The target was a PepSY domain-containing protein from unclassified Nitrososphaerota.

Target sequence: MQVPATVYHMQIGKSKAIAIALRFFEQQNSDVSLKDAIMKNNVWIVTISIGMMNPKTRQVRIDANSGEFLTMPNY

Starting nanobody, numbered sequentially along its chain: QVQLVESGGGLVQAGGTLKLSCAASGSDISILFMAWYRQAPGKQRELVASIYDPSFTYYADSVKGRFTISKDNAENTLYLRMNSLKPEDTAVYYCKAYIIRGGVIDPYWGQGTQVTVSS

Computed backbone of the complex, before any changes:
């Protein structure tokens, strides 16, 4: 029996969403740490901290289905 | 609890090969985002390569094509195979892992291993 070519796209999990964010921010920064990662409405919202002495917060939104950034993050 | 111990550094001639190891204990590396960094004297620490799984890696432009990052889950060890070494690769190399504990993910660092590439 032929099964239709239906692609069931499993959403990316928390660990993968964090890895996506870390890979991006670590390219420009050596002191990256995670502050939060939550999913709302099929979007991972990952908050990271950059720096030790005067830490700066960056937040990225990642499509939970594709893993793509929904807005271009600022370094 | 979590320890990262680097080894495999040393003195090598330009064009040579080294394989760095980062043995992890206290956590299973198969689910961790891990990286190699390096720091040359007088310079800031820089990212060399990172890995989550074999299909999710990153390499700095300066090492792409020459270095290979990998995990051995059975040995709980992260590797960096370095081919075609150049004097500018001279640095202390550090292993980094992000460990999940109680819903918080913090970075852990090894103590470093020295790589010296002579002309």
């Amino acid at each position: 029996m032929q099964v239709p070519a239906t692609v069931y796209h499993m959403q990316i999990g928390k660990s993968k969403a964090i890895a996506i964010a870390l890979r991006f921010f670590e390219q420009q920064n050596s002191d990256v740490s995670l502050k939060d990662a939550i999913m709302k409405n099929n979007v991972w919202i990952v908050t990271i901290s950059i720096g030790m002495m005067n830490p700066k917060t960056r937040q990225v939104r990642i499509d939970a289905n594709s893993g793509e950034f929904l807005t271009m993050p600022n370094y | 609890q979590v320890q990262l111990v680097e080894s495999g550094g040393g003195l090598v001639q330009a064009g040579g090969t080294l394989k760095l190891s980062c043995a992890a204990s206290g956590s299973d590396i198969s689910i961790l985002f891990m990286a190699w960094y390096r720091q040359a004297p007088g310079k800031q620490r820089e990212l060399v390569a990172s890995i989550y799984d074999p299909s999710f890696t990153y390499y700095a432009d300066s090492v792409k094509g020459r270095f290979t990052i990998s995990k051995d889950n059975a040995e709980n060890t992260l590797y960096l195979r370095m081919n075609s070494l150049k004097p500018e690769d001279t640095a202390v190399y550090y292993c980094k892992a992000y460990i999940i504990r109680g819903g918080v993910i913090d970075p852990y660092w090894g103590q470093g291993t020295q790589v010296t590439v002579s002309s």

Every structure here was computed rather than measured, and every verdict on binding is a prediction drawn from a modelled interface.

## Round 1: K96T

We begin in the nanobody's CDR3 loop, where K96T replaced a lysine that formed a salt bridge with the target's E26. The modelled interaction got far weaker, and the variant could not be placed reliably. Short, neutral threonine probably left that acidic residue without its charged partner.

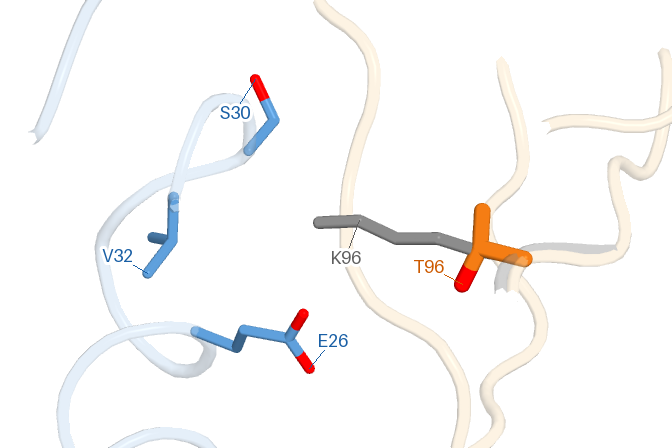
K96T laid onto the earlier pose near target E26, S30 and V32, with the old side chain gray, the new one orange and target residues blue. These views use one predicted model apiece and draw its polar contacts as dashes; only those that persist from model to model count as bonds in the text.

## Round 2: Y98L

Back on the starting design, Y98L changed a CDR3 tyrosine that touched target L22, E26 and V32, and hydrogen-bonded to E26 and the V32 backbone. This was predicted to diminish binding greatly. No trustworthy pose emerged, but leucine's side chain cannot form hydrogen bonds and lacks a flat ring, and either loss could have mattered.

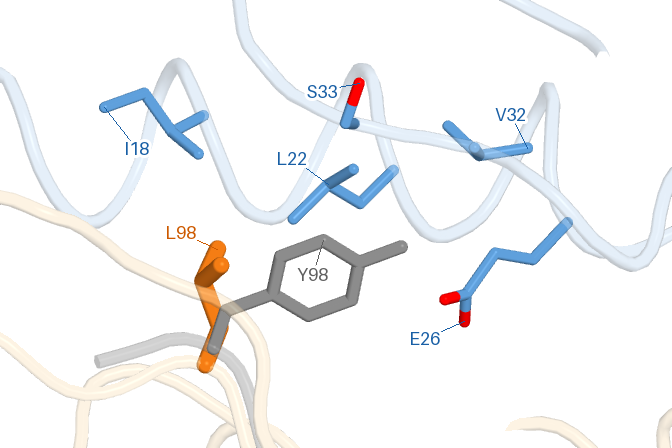
Y98L overlaid on the earlier pose, beside target L22, E26 and V32.

## Round 3: F33M+I105L

Next came a pair, F33M+I105L. In CDR1, F33 rested against A19, L22 and R23 of the target's helix, while I105 in CDR3 touched target I18 and L34. Predicted binding fell sharply, and the arrangement became uncertain. Both replacements were hydrophobic, which hints at a problem of shape, though this round could not separate their effects.

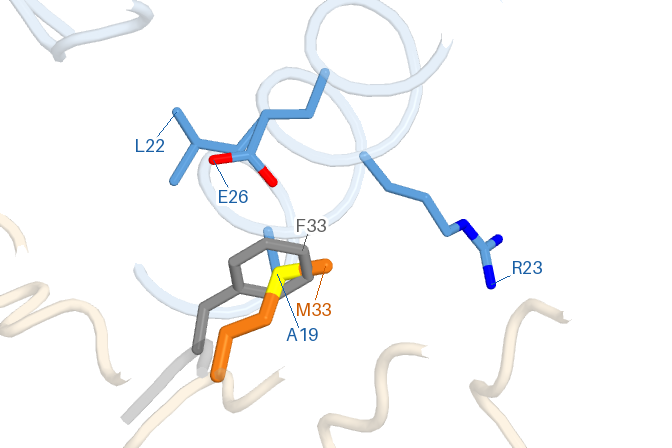
F33M with target A19, L22, R23 and E26.

## Round 4: Y58K

Y58K put lysine in place of a CDR2 tyrosine lying against target R23 and Q27. The modelled interaction became much weaker, with no dependable geometry to inspect. Plausibly, the substitution both removed a broad packing surface and brought a positive charge close to the target's arginine.

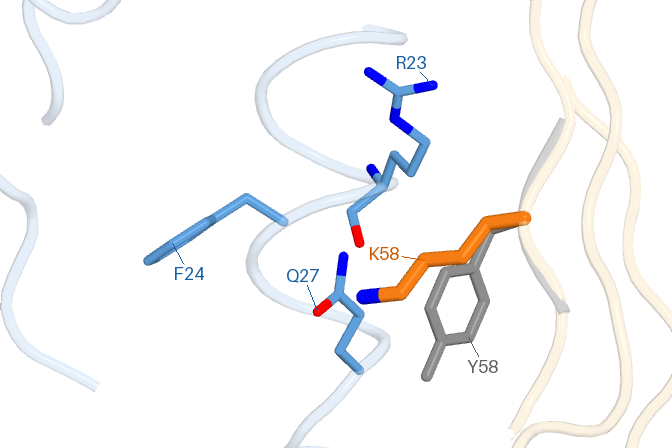
Y58K superimposed on the earlier pose, near target R23, F24 and Q27.

## Round 5: F33L

What about changing the binder's F33 alone? F33L exchanged the ring covering target A19, L22 and R23 for a branched hydrocarbon. It was predicted to diminish binding severely. The pose was unresolved, but I would infer that hydrophobicity was not enough without the ring's size and flatness.

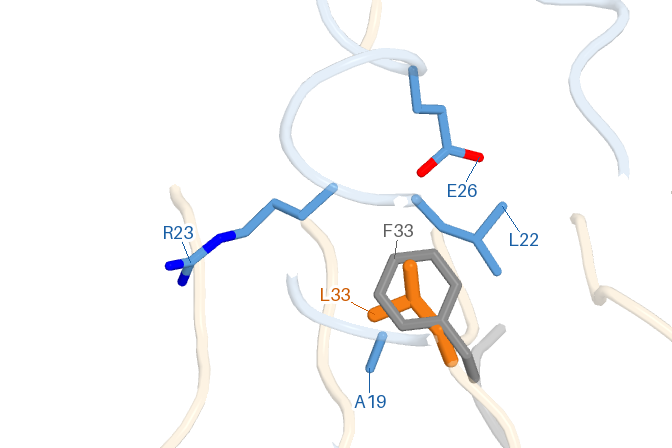
F33L beside target A19, L22, R23 and E26.

## Round 6: F56R

In CDR2, F56R replaced a phenylalanine nestled among target K16, A19, I20 and R23. The modelled interaction weakened dramatically, and no clear placement emerged. That patch has a nonpolar centre flanked by positive side chains, so arginine probably suited neither the centre nor the rim.

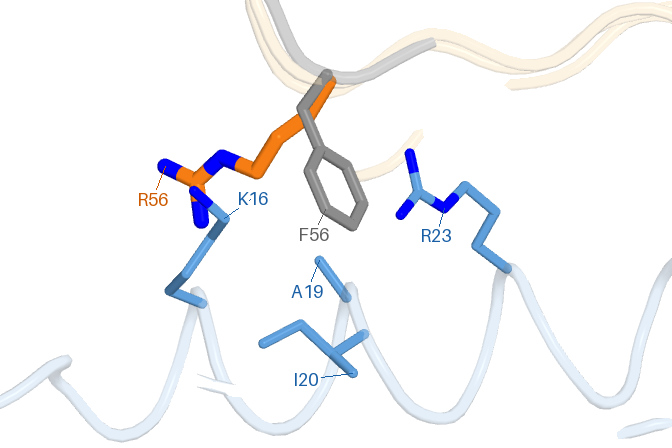
F56R laid onto the earlier pose, among target K16, A19, I20 and R23.

## Round 7: F56Q

F56Q swapped the same ring, on the same helical patch, for neutral glutamine. This too was predicted to diminish binding greatly, again without a reliable pose. Charge repulsion alone therefore could not explain both results; more likely, target A19 and I20 needed a nonpolar cover.

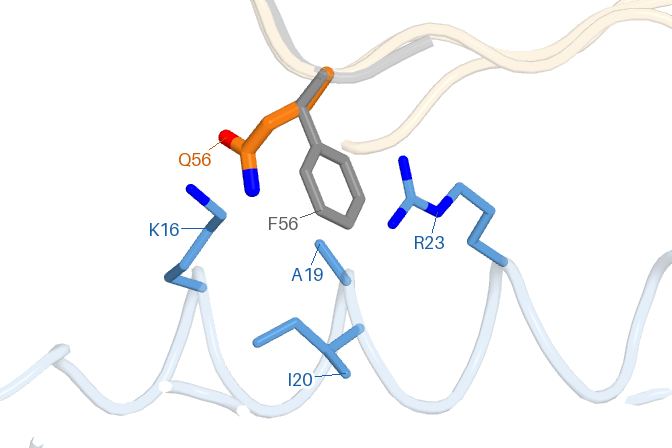
F56Q overlaid on the earlier pose, with target K16, A19, I20 and R23.

## Round 8: Y58E

Y58E introduced an acid where the binder's tyrosine met target R23 and Q27. The modelled interaction got weaker, so the starting sequence remained the best design so far. The geometry was uncertain, but the loss was smaller than with lysine. Perhaps a negative charge sat more comfortably beside R23 while still failing to replace the ring.

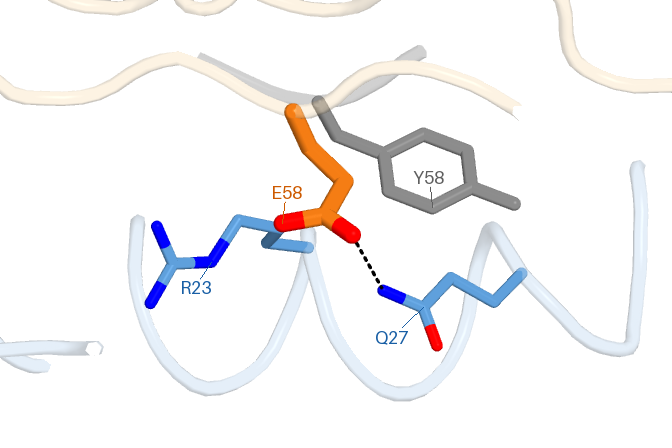
Y58E next to target R23 and Q27.

## Round 9: I105T

I105T placed a smaller, more polar residue in CDR3, where isoleucine had touched target I18 and L34. It was predicted to boost binding greatly, and this became the best design so far.

T105 gave up I18 but still leaned on L34, and their backbones now shared a hydrogen bond. The binder's I100 gained contact with target S15 and I18, including a backbone hydrogen bond to S15, while its Y52 lost contact with target K16. The smaller side chain may have let the loop settle against both strand and helix.

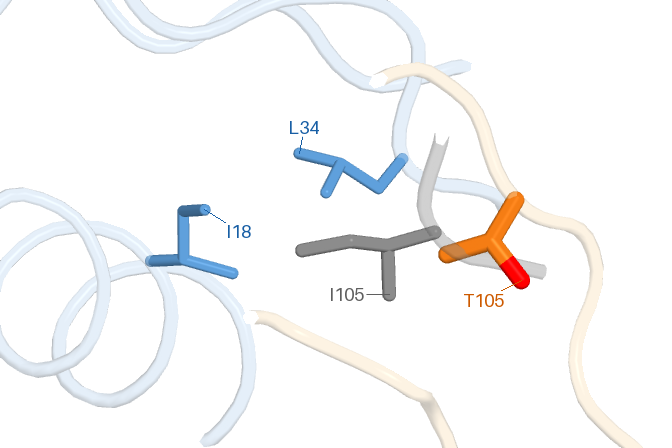
I105T with target I18 and L34.

## Round 10: F56L+I100Y

On top of I105T came F56L+I100Y. The binder's F56 had covered target K16, A19, I20 and R23; its I100 had touched S15, I18 and A19, with that backbone bond to S15. The modelled interaction got stronger, and both substitutions were carried forward.

L56 still covered A19, I20 and R23, and Y100 lay against I18 and L34. Target K16 gained a salt bridge with binder D53 and contact with binder Y52, which also hydrogen-bonded to S15. Hydrogen bonds from binder Y98 to the target's V32 backbone and from binder D106 to target S33 disappeared. Leucine may have preserved the nonpolar cover while freeing K16, but neither substitution was tested alone.

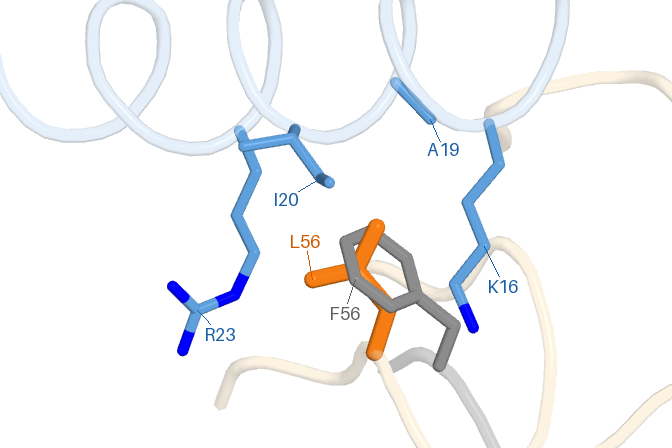
F56L among target K16, A19, I20 and R23.

## Round 11: F33E+S55L

F33E+S55L altered the binder's ring over target A19, L22 and R23, along with a CDR2 serine hydrogen-bonded to target K16. Predicted binding dropped far below that of the best design so far, and no credible pose remained. Burying a charge on a largely nonpolar patch could have been responsible, as could losing the serine's bond.

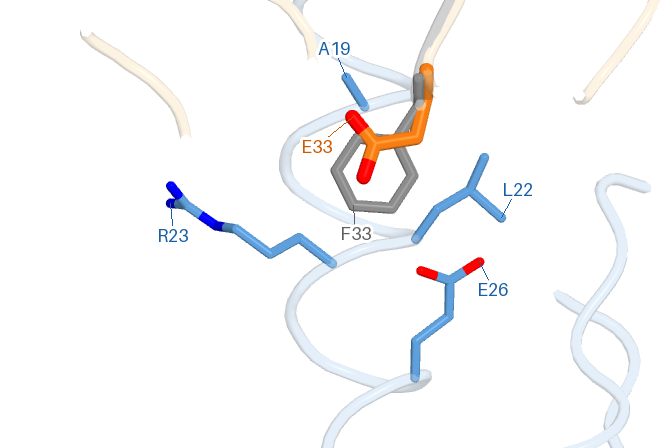
F33E near target A19, L22, R23 and E26.

## Round 12: Y98V

Y98V shortened the CDR3 residue that still touched target L22, E26 and V32 and hydrogen-bonded to E26. The modelled interaction got much weaker. New contacts could not be assigned with confidence, but valine, like leucine earlier, offered neither a ring nor a polar group, suggesting a shared cause.

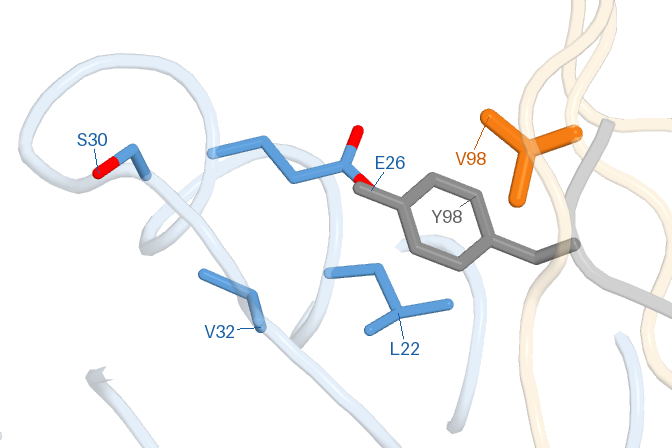
Y98V with target L22, E26, S30 and V32.

## Round 13: T105N

T105N replaced the binder's threonine that rested on target L34 and hydrogen-bonded to its backbone. Predicted binding was essentially unchanged, so threonine stayed.

N105 held L34 through a backbone-to-backbone bond, without the packing. Binder Y100 gained contact and a hydrogen bond with target D36, while binder Y37 and K96 lost their links to target S30. These shifts may have roughly cancelled.

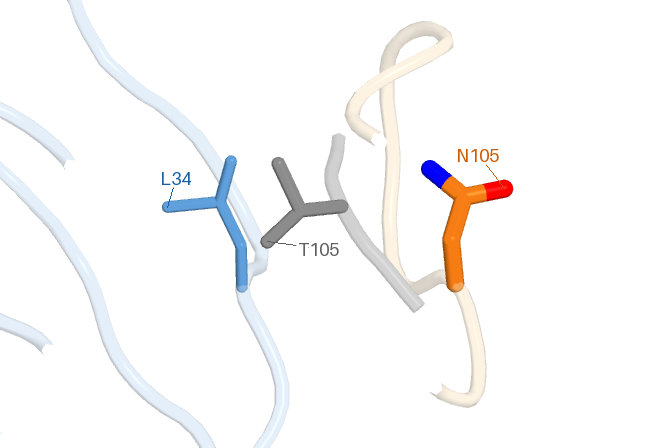
T105N beside target L34, with the old binder laid onto the new pose.

## Round 14: T57I

In CDR2, T57I changed a residue that hydrogen-bonded to target R23 through its backbone. The substitution was predicted to diminish binding and was not kept. That bond survived, and the only contact lost was in another loop, between binder V104 and target K35. The contacts did not readily explain this one.

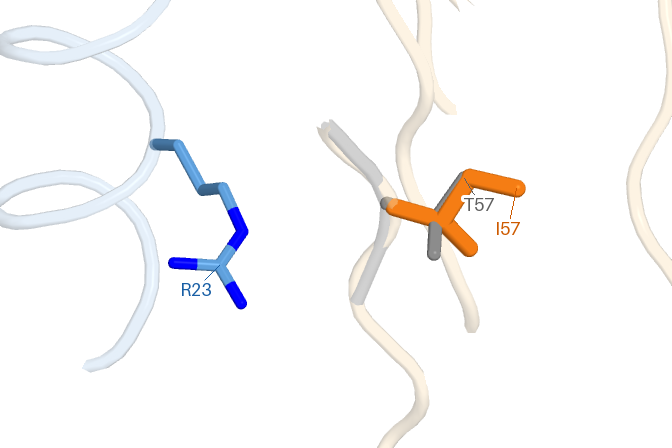
T57I next to target R23.

## Round 15: Y98H

Y98H put histidine in place of the binder's tyrosine against target L22, E26 and V32. The modelled interaction grew stronger, and the substitution joined the best design so far.

H98 kept the packing with L22 and V32 and the hydrogen bond to E26, though it no longer pressed against E26. Unlike leucine and valine, it retained a flat ring able to donate a hydrogen bond, which probably explains why it was tolerated. Why it beat tyrosine was not evident from the contacts.

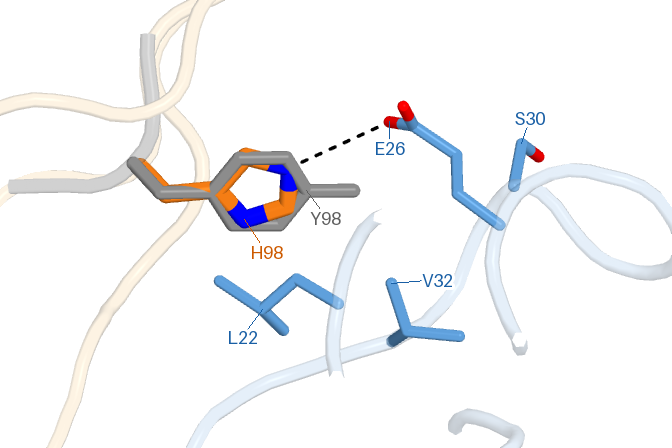
Y98H with target L22, E26, S30 and V32.

## Round 16: F33T

F33T set a small polar residue where the CDR1 ring spanned target A19, L22 and R23. It was predicted to diminish binding sharply. T33 reached A19 and L22 but not R23. New contacts appeared, including a salt bridge from binder R45 to target D31, but binder Y52 and K96 lost hydrogen bonds to target S15 and S30. Without the ring, the interface apparently shifted into a poorer fit.

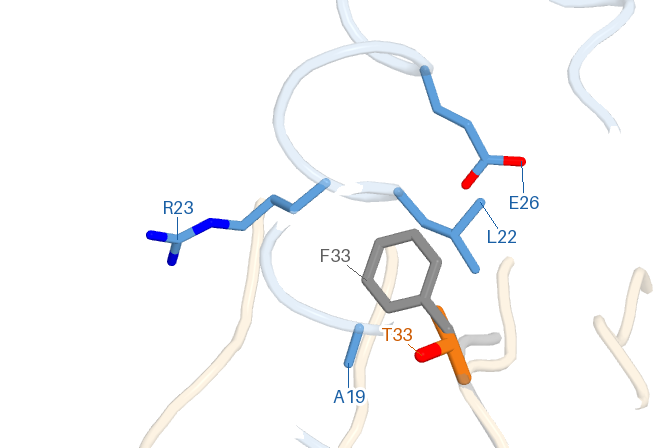
F33T beside target A19, L22, R23 and E26.

## Round 17: D53E

D53E lengthened the CDR2 acid that formed a salt bridge with target K16. The modelled interaction got far weaker, so aspartate stayed. The bridge persisted, but binder S55 lost its hydrogen bond to K16, and packing elsewhere was both gained and lost. The extra carbon may have disturbed the spacing around K16, although the contacts only partly explained so large a drop.

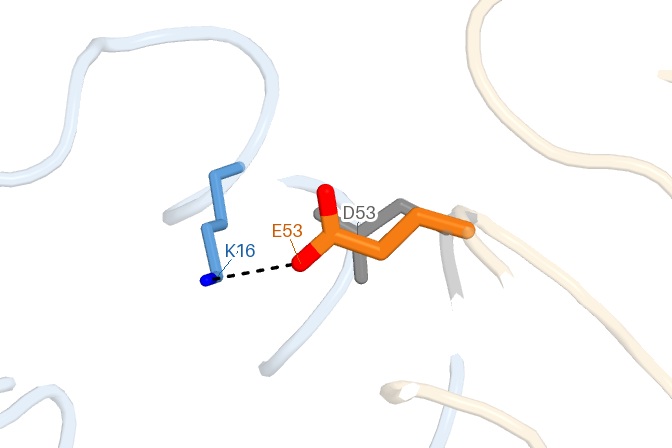
D53E with target K16.

## What the predictions favored

The best design overall carried F56L+Y98H+I100Y+I105T. Its interface was modelled with confidence, and it was predicted to bind far more strongly than the start.

Final sequence: QVQLVESGGGLVQAGGTLKLSCAASGSDISILFMAWYRQAPGKQRELVASIYDPSLTYYADSVKGRFTISKDNAENTLYLRMNSLKPEDTAVYYCKAHIYRGGVTDPYWGQGTQVTVSS

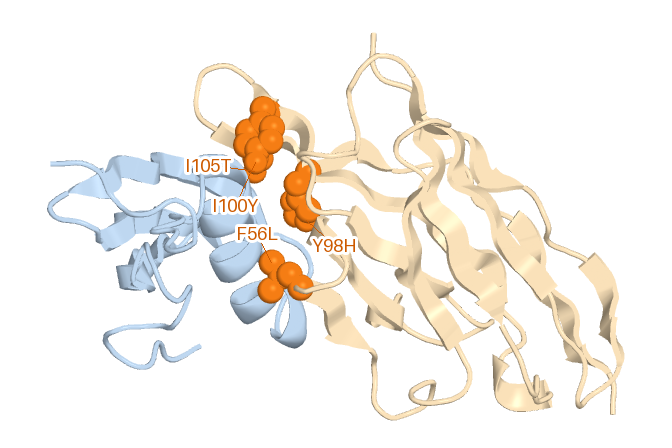
The whole final complex, with the target pale blue, the binder pale orange and the side chains changed from the start as orange spheres.

So what did this target want? Along its helix, the predictions favored phenylalanine at binder position 33, a hydrophobic residue such as leucine at 56, and tyrosine at 58. Around target E26, they favored lysine at binder position 96 and a hydrogen-bonding ring at 98, preferably histidine, supported by framework Y37 and L47. Around target K16, they favored the binder's short acid D53, alongside Y52 and S55. Against the target's strand at L34, a small polar residue, threonine or asparagine, suited binder position 105, while binder Y100 covered target S15 and I18.

On the binder, the predictions argued against removing the ring at 33, polar side chains at 56, either charge at 58, and aliphatic replacements at 98. They also disfavored threonine at 96, isoleucine at 57 and even one extra carbon at 53.